Mutational analysis of a nanobody designed against human FDXACB1

The target was human ferredoxin-fold anticodon-binding domain-containing protein 1 (FDXACB1).

Target sequence used: LYPPCYVHDVSFWIDQKKGFDELEFHTVARAVSQDTIISIQFLSRFQHPKTQQVSLCYRLTYQTCDKALTQQQVASMQSQFRKEIQQHLYVIPR

Starting nanobody, numbered sequentially along the chain: QVQLQESGGGLVQPGGSLRLSCAASGFTFSSYAMYWVRQAPEKGLEWVSTISSSGSTIYYKDSVKGRFTVSRDNAKNTLYLQMNSLKPEDAAQYYCARVTYEYTRTGSTYEVTWTFDYRGQGTQVTVSS

Backbone model:
């Protein structure tokens, strides 16, 4: 039997002047979680009708094959990931 | 066609320093984030450091923070790893790798996954007391 799988979504507004570097996004995810995030799924793009700001939403799936994760450990990784993308990709969490 | 050539390894005493290089060819080096990874005889492949395509975003494995510095020179298509204060647990074959990802569509959504894309023979770092 496989260990439990945890799913968390992340949404954020991008800086359209700087653009969104998807490779950097994945780099940050790897650095924060090492091998624990096993997939990252793009879910949606939303453009605000008044401000024209663009937000993106991604789904992160956390699981390991060789140790059990707790919900608290995953929540900590998700929190750190949200902080790191804000700092390095100049996004604003939603 | 993608080539990655690691160099700069060697034998050092604990506390010593080495500078590794990775020469890249056959692709647009400046468009790829890069990894340093390592493999010790009794362990699998272990991530060490990541550097973004521009070099502006850098991450390290906790055990090497403060001791290792990754950098890149996109004009010379070269990735570097400066290793200071080397410890016996750092002994390994070191590889550089491209950060790659795969893109799949599931209905109206997309899924992106990533892997290490290493191609070179690596360079050996040996730390002996």

All structures were computed, and the binding effects drawn from them are predictions that have not been checked by experiment.

The first round introduced Y101W into CDR3 of the nanobody, enlarging an aromatic side chain. Tyr101 had no assignable contacts, because the starting design could not be placed reliably on the target. The mutant scored just as poorly, its placement remained uncertain, and the starting design stayed on as the parent, the running best from which each variant was made.

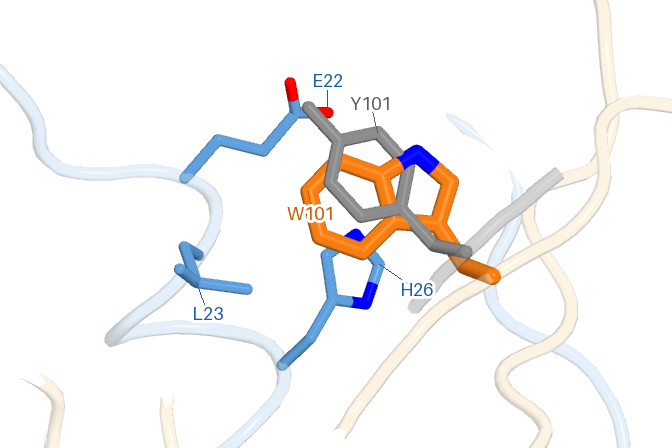
Y101W is shown with target Glu22, Leu23 and His26, the old side chain in gray, the new in orange and target residues in blue. Each close-up shows one of several predicted models, with close polar atoms joined by dashes; some don't hold up in repeat predictions, and the text doesn't count them.

Round two combined T109Y, Y110R and V112A, at CDR3 positions that likewise had no defined partners. The predicted effect was neutral. Moving the tyrosine, adding a positive charge and trimming the valine produced no credible binding mode, and the variant was dropped.

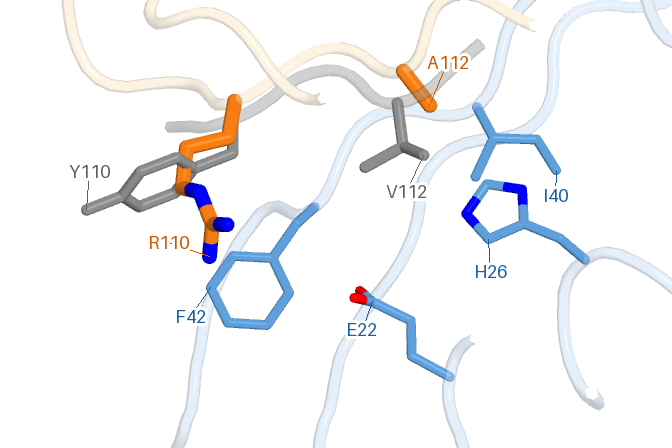
Y110R and V112A are shown with target Glu22, His26, Ile40 and Phe42.

Round three paired S54G in CDR2 with V112A and D117Q in CDR3, again without known contacts to lose. The design was as poor as the parent and was not kept. Greater backbone freedom and the removal of a negative charge left the complex unresolved.

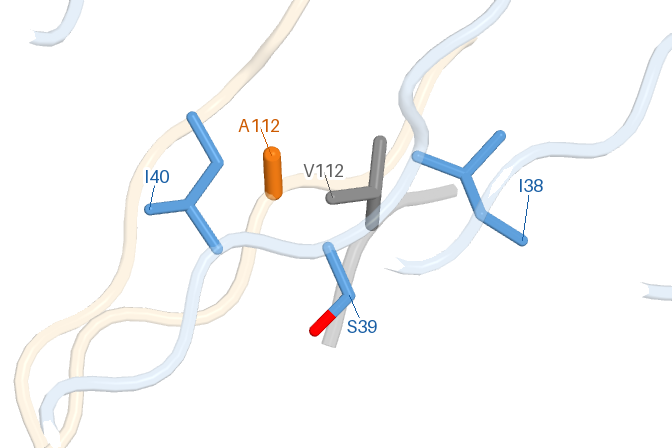
V112A is shown with target Ile38, Ser39 and Ile40, the old binder superimposed on the new pose.

Round four made V99D, T106E, Y110R and V112A, replacing uncharged CDR3 residues of undetermined role mostly with charged ones. The model neither improved nor deteriorated. Its orientation was still doubtful, and the parent was retained.

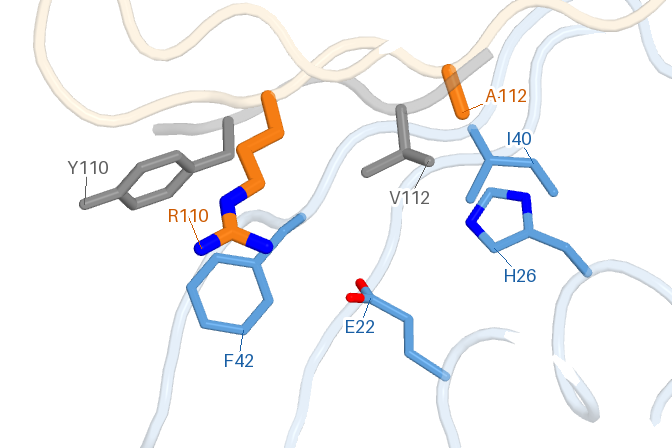
Y110R and V112A appear beside target Glu22, His26, Ile40 and Phe42.

Round five brought together V99D, T109V, V112A and F116Y in CDR3, whose contacts were still undefined. The variant was comparably poor by the score, yet it became the parent, and all four mutations were carried forward. It had no dependable interface from which to infer a chemical benefit.

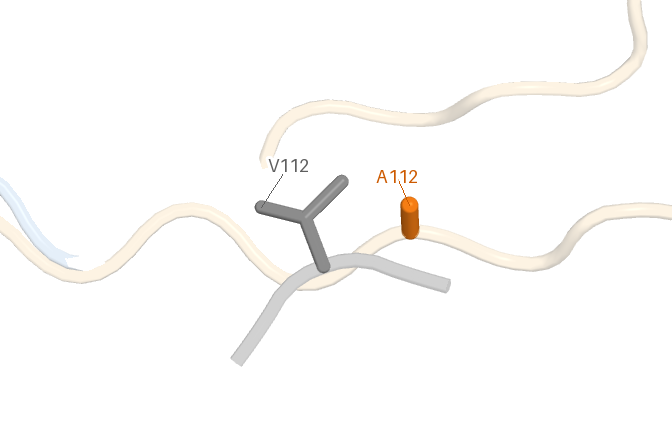
V112A is shown with the old binder superimposed on the new pose and no target residue near enough to draw.

Round six added T50L in CDR2 and Y110R and E111T in CDR3, none of the old residues having an established partner. The predicted effect was negligible. The nanobody still lacked a trustworthy placement, and the variant was set aside.

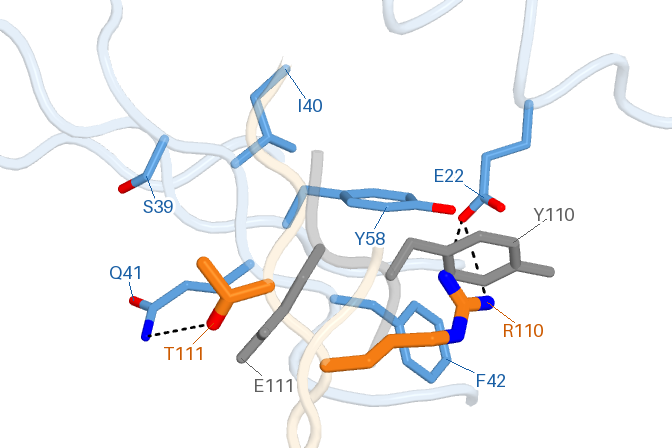
Y110R and E111T are shown with target Glu22, Ser39, Ile40, Gln41, Phe42 and Tyr58, the old binder superimposed on the new pose.

Round seven tested Y110R and E111T with R105Y, at another CDR3 position without assignable contacts. The modelled interface improved greatly, and this design became the parent. Binder Arg110 formed a salt bridge with target Glu22, lay against target Phe42 and shared a main-chain hydrogen bond with it. Binder Thr111 rested on target Gln41 and hydrogen-bonded to it, whereas Tyr105 had no persistent contact with the target.

Threonine favors an extended backbone and plausibly suited pairing with the target strand, while arginine complemented the nearby acid. The same pair had not sufficed in round six, however. Either Leu50 had interfered there or R105Y helped indirectly here, so no single mutation could be credited.

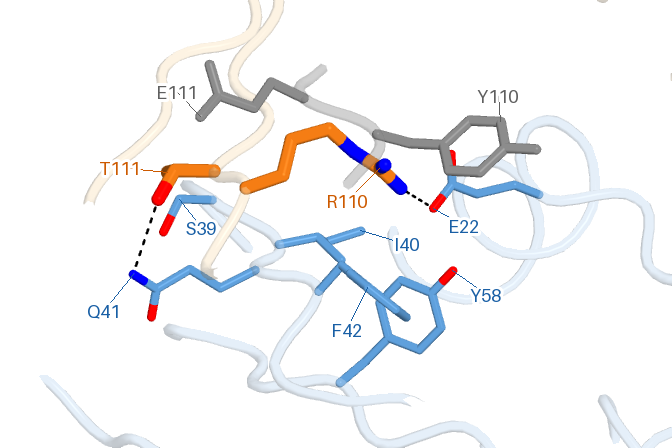
Y110R and E111T appear with target Glu22, Ser39, Ile40, Gln41, Phe42 and Tyr58, the old binder overlaid on the new pose.

Round eight comprised A33T in CDR1, S53R in CDR2, K61A in the framework and T106E in CDR3. Binder Ala33 and Lys61 had only grazed target Thr27 and Gln34, respectively, and Ser53 and Thr106 had no lasting partners. The score was essentially unchanged, and the parent stood. Binder Arg53 gained a salt bridge with target Asp21 and binder Tyr101 a hydrogen bond to target His26, while the other mutated sites stayed peripheral. The new polar contacts may have done little more than repay the cost of displacing water.

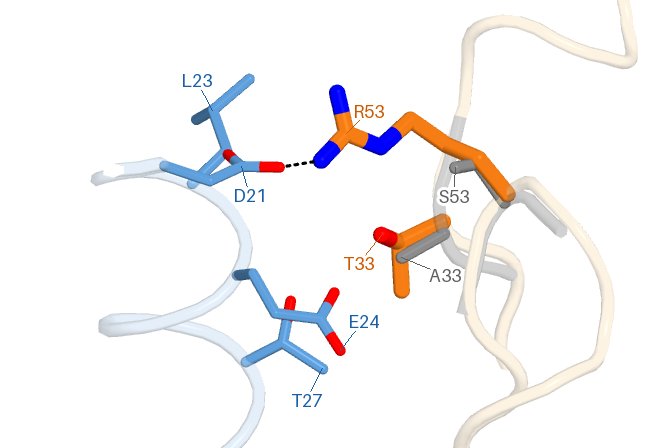
S53R and A33T are shown with target Asp21, Leu23, Glu24 and Thr27.

Round nine introduced T57I, K61A and T100V. In CDR2, Thr57 had hydrogen-bonded to target Glu24 and leaned on target His88; binder Lys61 was marginal, and Thr100 in CDR3 had no stable contact. The predicted effect was close to neutral, and the variant was not adopted. Ile57 kept the contact with target His88 but, lacking a hydroxyl, gave up the hydrogen bond. Its larger nonpolar surface perhaps offset that loss.

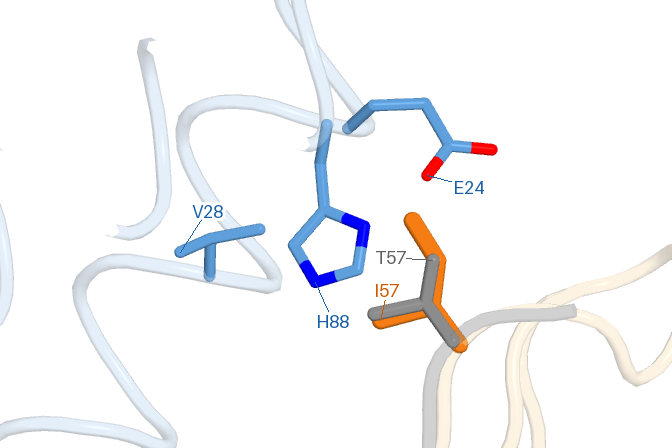
T57I is shown with target Glu24, Val28 and His88.

Round ten joined S52N and I58T in CDR2 to K61A. Binder Ser52 had only brushed target Glu24, as Lys61 had target Gln34, and Ile58 had no consistent partner. The design scored about level with the parent, which was retained. The longer Asn52 hydrogen-bonded to target Glu24, but binder Thr57 lost its own bond to that residue, and binder Tyr59 lost its packing against target Val28 and Val32. Gains and losses appeared to cancel.

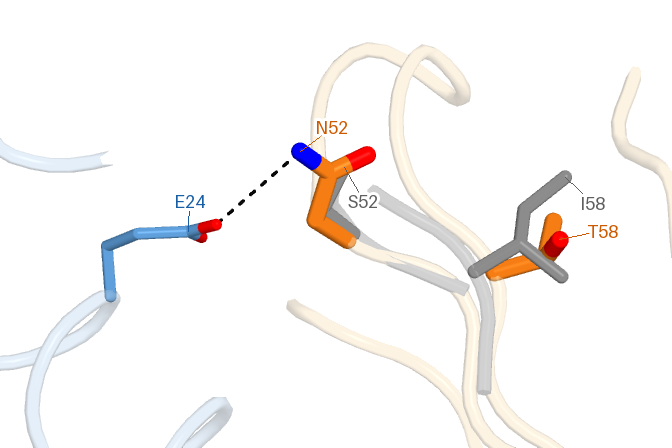
S52N and I58T are shown with target Glu24.

Round eleven made Y101Q alone. In CDR3, Tyr101 had lain against target Leu23 and His26 and had both contacted and hydrogen-bonded to target Arg30. The mutant was inferior by the score and was discarded. Gln101 scarcely reached Leu23 and His26 of the target. Elsewhere, binder Asp62 lost its hold on target Gln34, binder Trp114 exchanged target Ile37 for His26, and binder Asp99 gained packing against target Arg30. A flexible amide probably could not cover this helical face as the ring had.

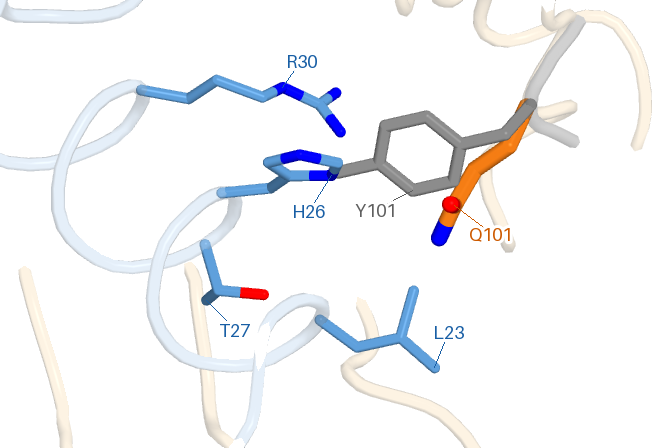
Y101Q is shown with target Leu23, His26, Thr27 and Arg30.

Round twelve combined S52N, T57I and K61A. In the parent, Thr57 contacted target Glu24 and His88, while Ser52 and Lys61 lay at the fringes of target Glu24 and Gln34. The predicted effect was slightly positive, and all three mutations passed into a new parent. Binder Asn52 hydrogen-bonded to target Glu24, Ile57 sat against target His88, and Ala61 remained marginal. Asparagine may have supplied the bond that isoleucine could not make, which would fit the lack of gain when the two appeared separately. Those earlier variants carried other mutations, so this reading remained tentative.

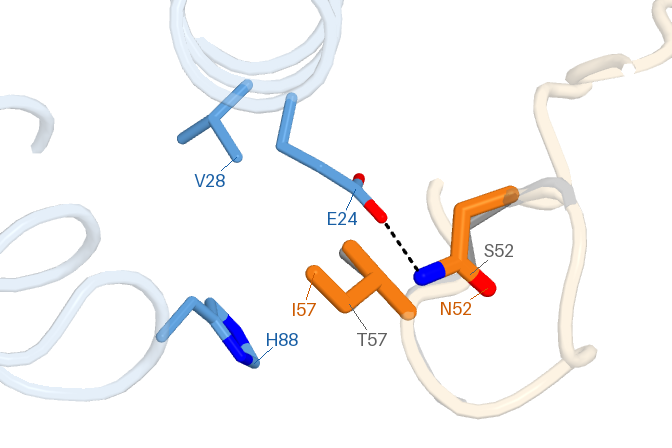
T57I and S52N are shown with target Glu24, Val28 and His88.

Round thirteen examined W114Y in CDR3, where the tryptophan had spanned target Arg30, Ile37, Ile38, Ser39 and Ile40. The modelled interface deteriorated sharply, and Trp114 was kept. Tyr114 retained these neighbors except Ser39, contacted and hydrogen-bonded to target His26, and made a main-chain bond with target Ile38. Binder Ala33, Tyr35 and Thr50 also gained contacts. In the framework, however, Trp47 parted from target Asp35, and Tyr60 and Asp62 lost their backbone hydrogen bonds to target Gln34. The smaller ring may have shifted the seating of the whole nanobody, at a cost the added contacts did not recover.

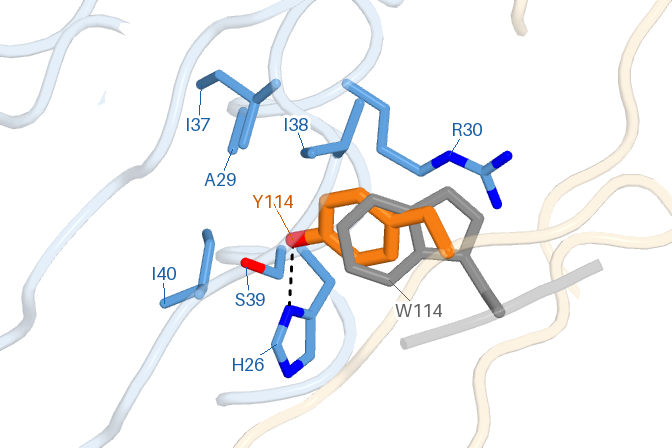
W114Y is shown with target His26, Ala29, Arg30 and Ile37 through Ile40.

Round fourteen tested Y101L, replacing the CDR3 tyrosine that covered target Leu23 and His26 and hydrogen-bonded to target Arg30. The predicted effect was negative, and the parent was unchanged. Of those partners, Leu101 kept only His26, and binder Asp62 lost a hydrogen bond to target Gln34. New contacts from binder Tyr35 to target Arg30, and from binder Tyr103 to target Glu22 and His26, did not compensate. Together with Y101Q, this suggested that neither polarity nor hydrophobicity alone could replace a ring bearing a hydroxyl.

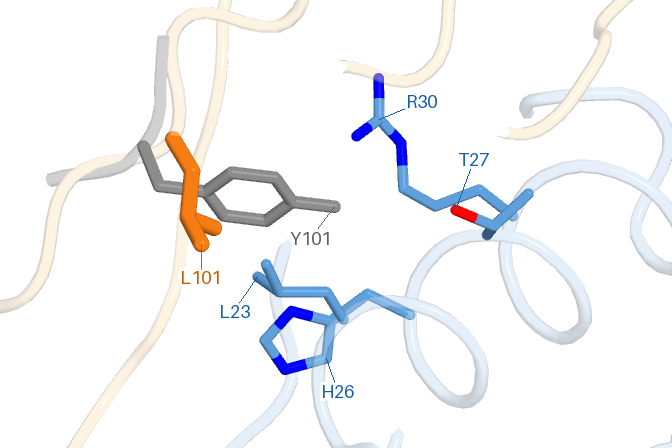
Y101L is shown with target Leu23, His26, Thr27 and Arg30.

The best design overall was that of round twelve, carrying S52N, T57I, K61A, V99D, R105Y, T109V, Y110R, E111T, V112A and F116Y. It was far superior to the start by the score, and its interface was predicted with confidence.

Final sequence: QVQLQESGGGLVQPGGSLRLSCAASGFTFSSYAMYWVRQAPEKGLEWVSTINSSGSIIYYADSVKGRFTVSRDNAKNTLYLQMNSLKPEDAAQYYCARDTYEYTYTGSVRTATWTYDYRGQGTQVTVSS

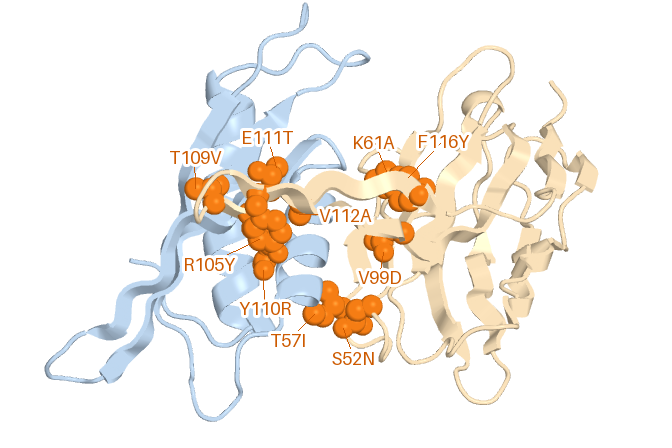
The final complex is shown with the target in pale blue, the binder in pale orange and side chains differing from the start as orange spheres.

The predictions favored a binder whose CDR3 ran along the target strand, with main-chain bonds from binder positions 110 and 112 to target Phe42 and Ile40. In this arrangement, an arginine at 110 met target Glu22 and a small polar threonine at 111 met target Gln41, although the pair yielded a gain only in the variant with R105Y and Thr50. Binder Asp99 paired with target Arg30, Val109 lay against target Gln41 and Leu43, and Tyr116 hydrogen-bonded to target Asp35, but their separate contributions were not tested.

The clearest preferences were for binder aromatics: tryptophan at 114, bridging target Arg30 and the Ile37 to Ile40 segment, and tyrosine at 101, on the target helix. In CDR2, Tyr59 covered target Val28, Ala31, Val32 and Glu84, and the models slightly preferred a hydrogen-bond donor at 52 reaching target Glu24 combined with a nonpolar side chain at 57 against target His88. They argued against shrinking the residues at 101 or 114, changes that each came with lost framework bonds to target Gln34, and they showed no clear reward for a variant that added a peripheral salt bridge.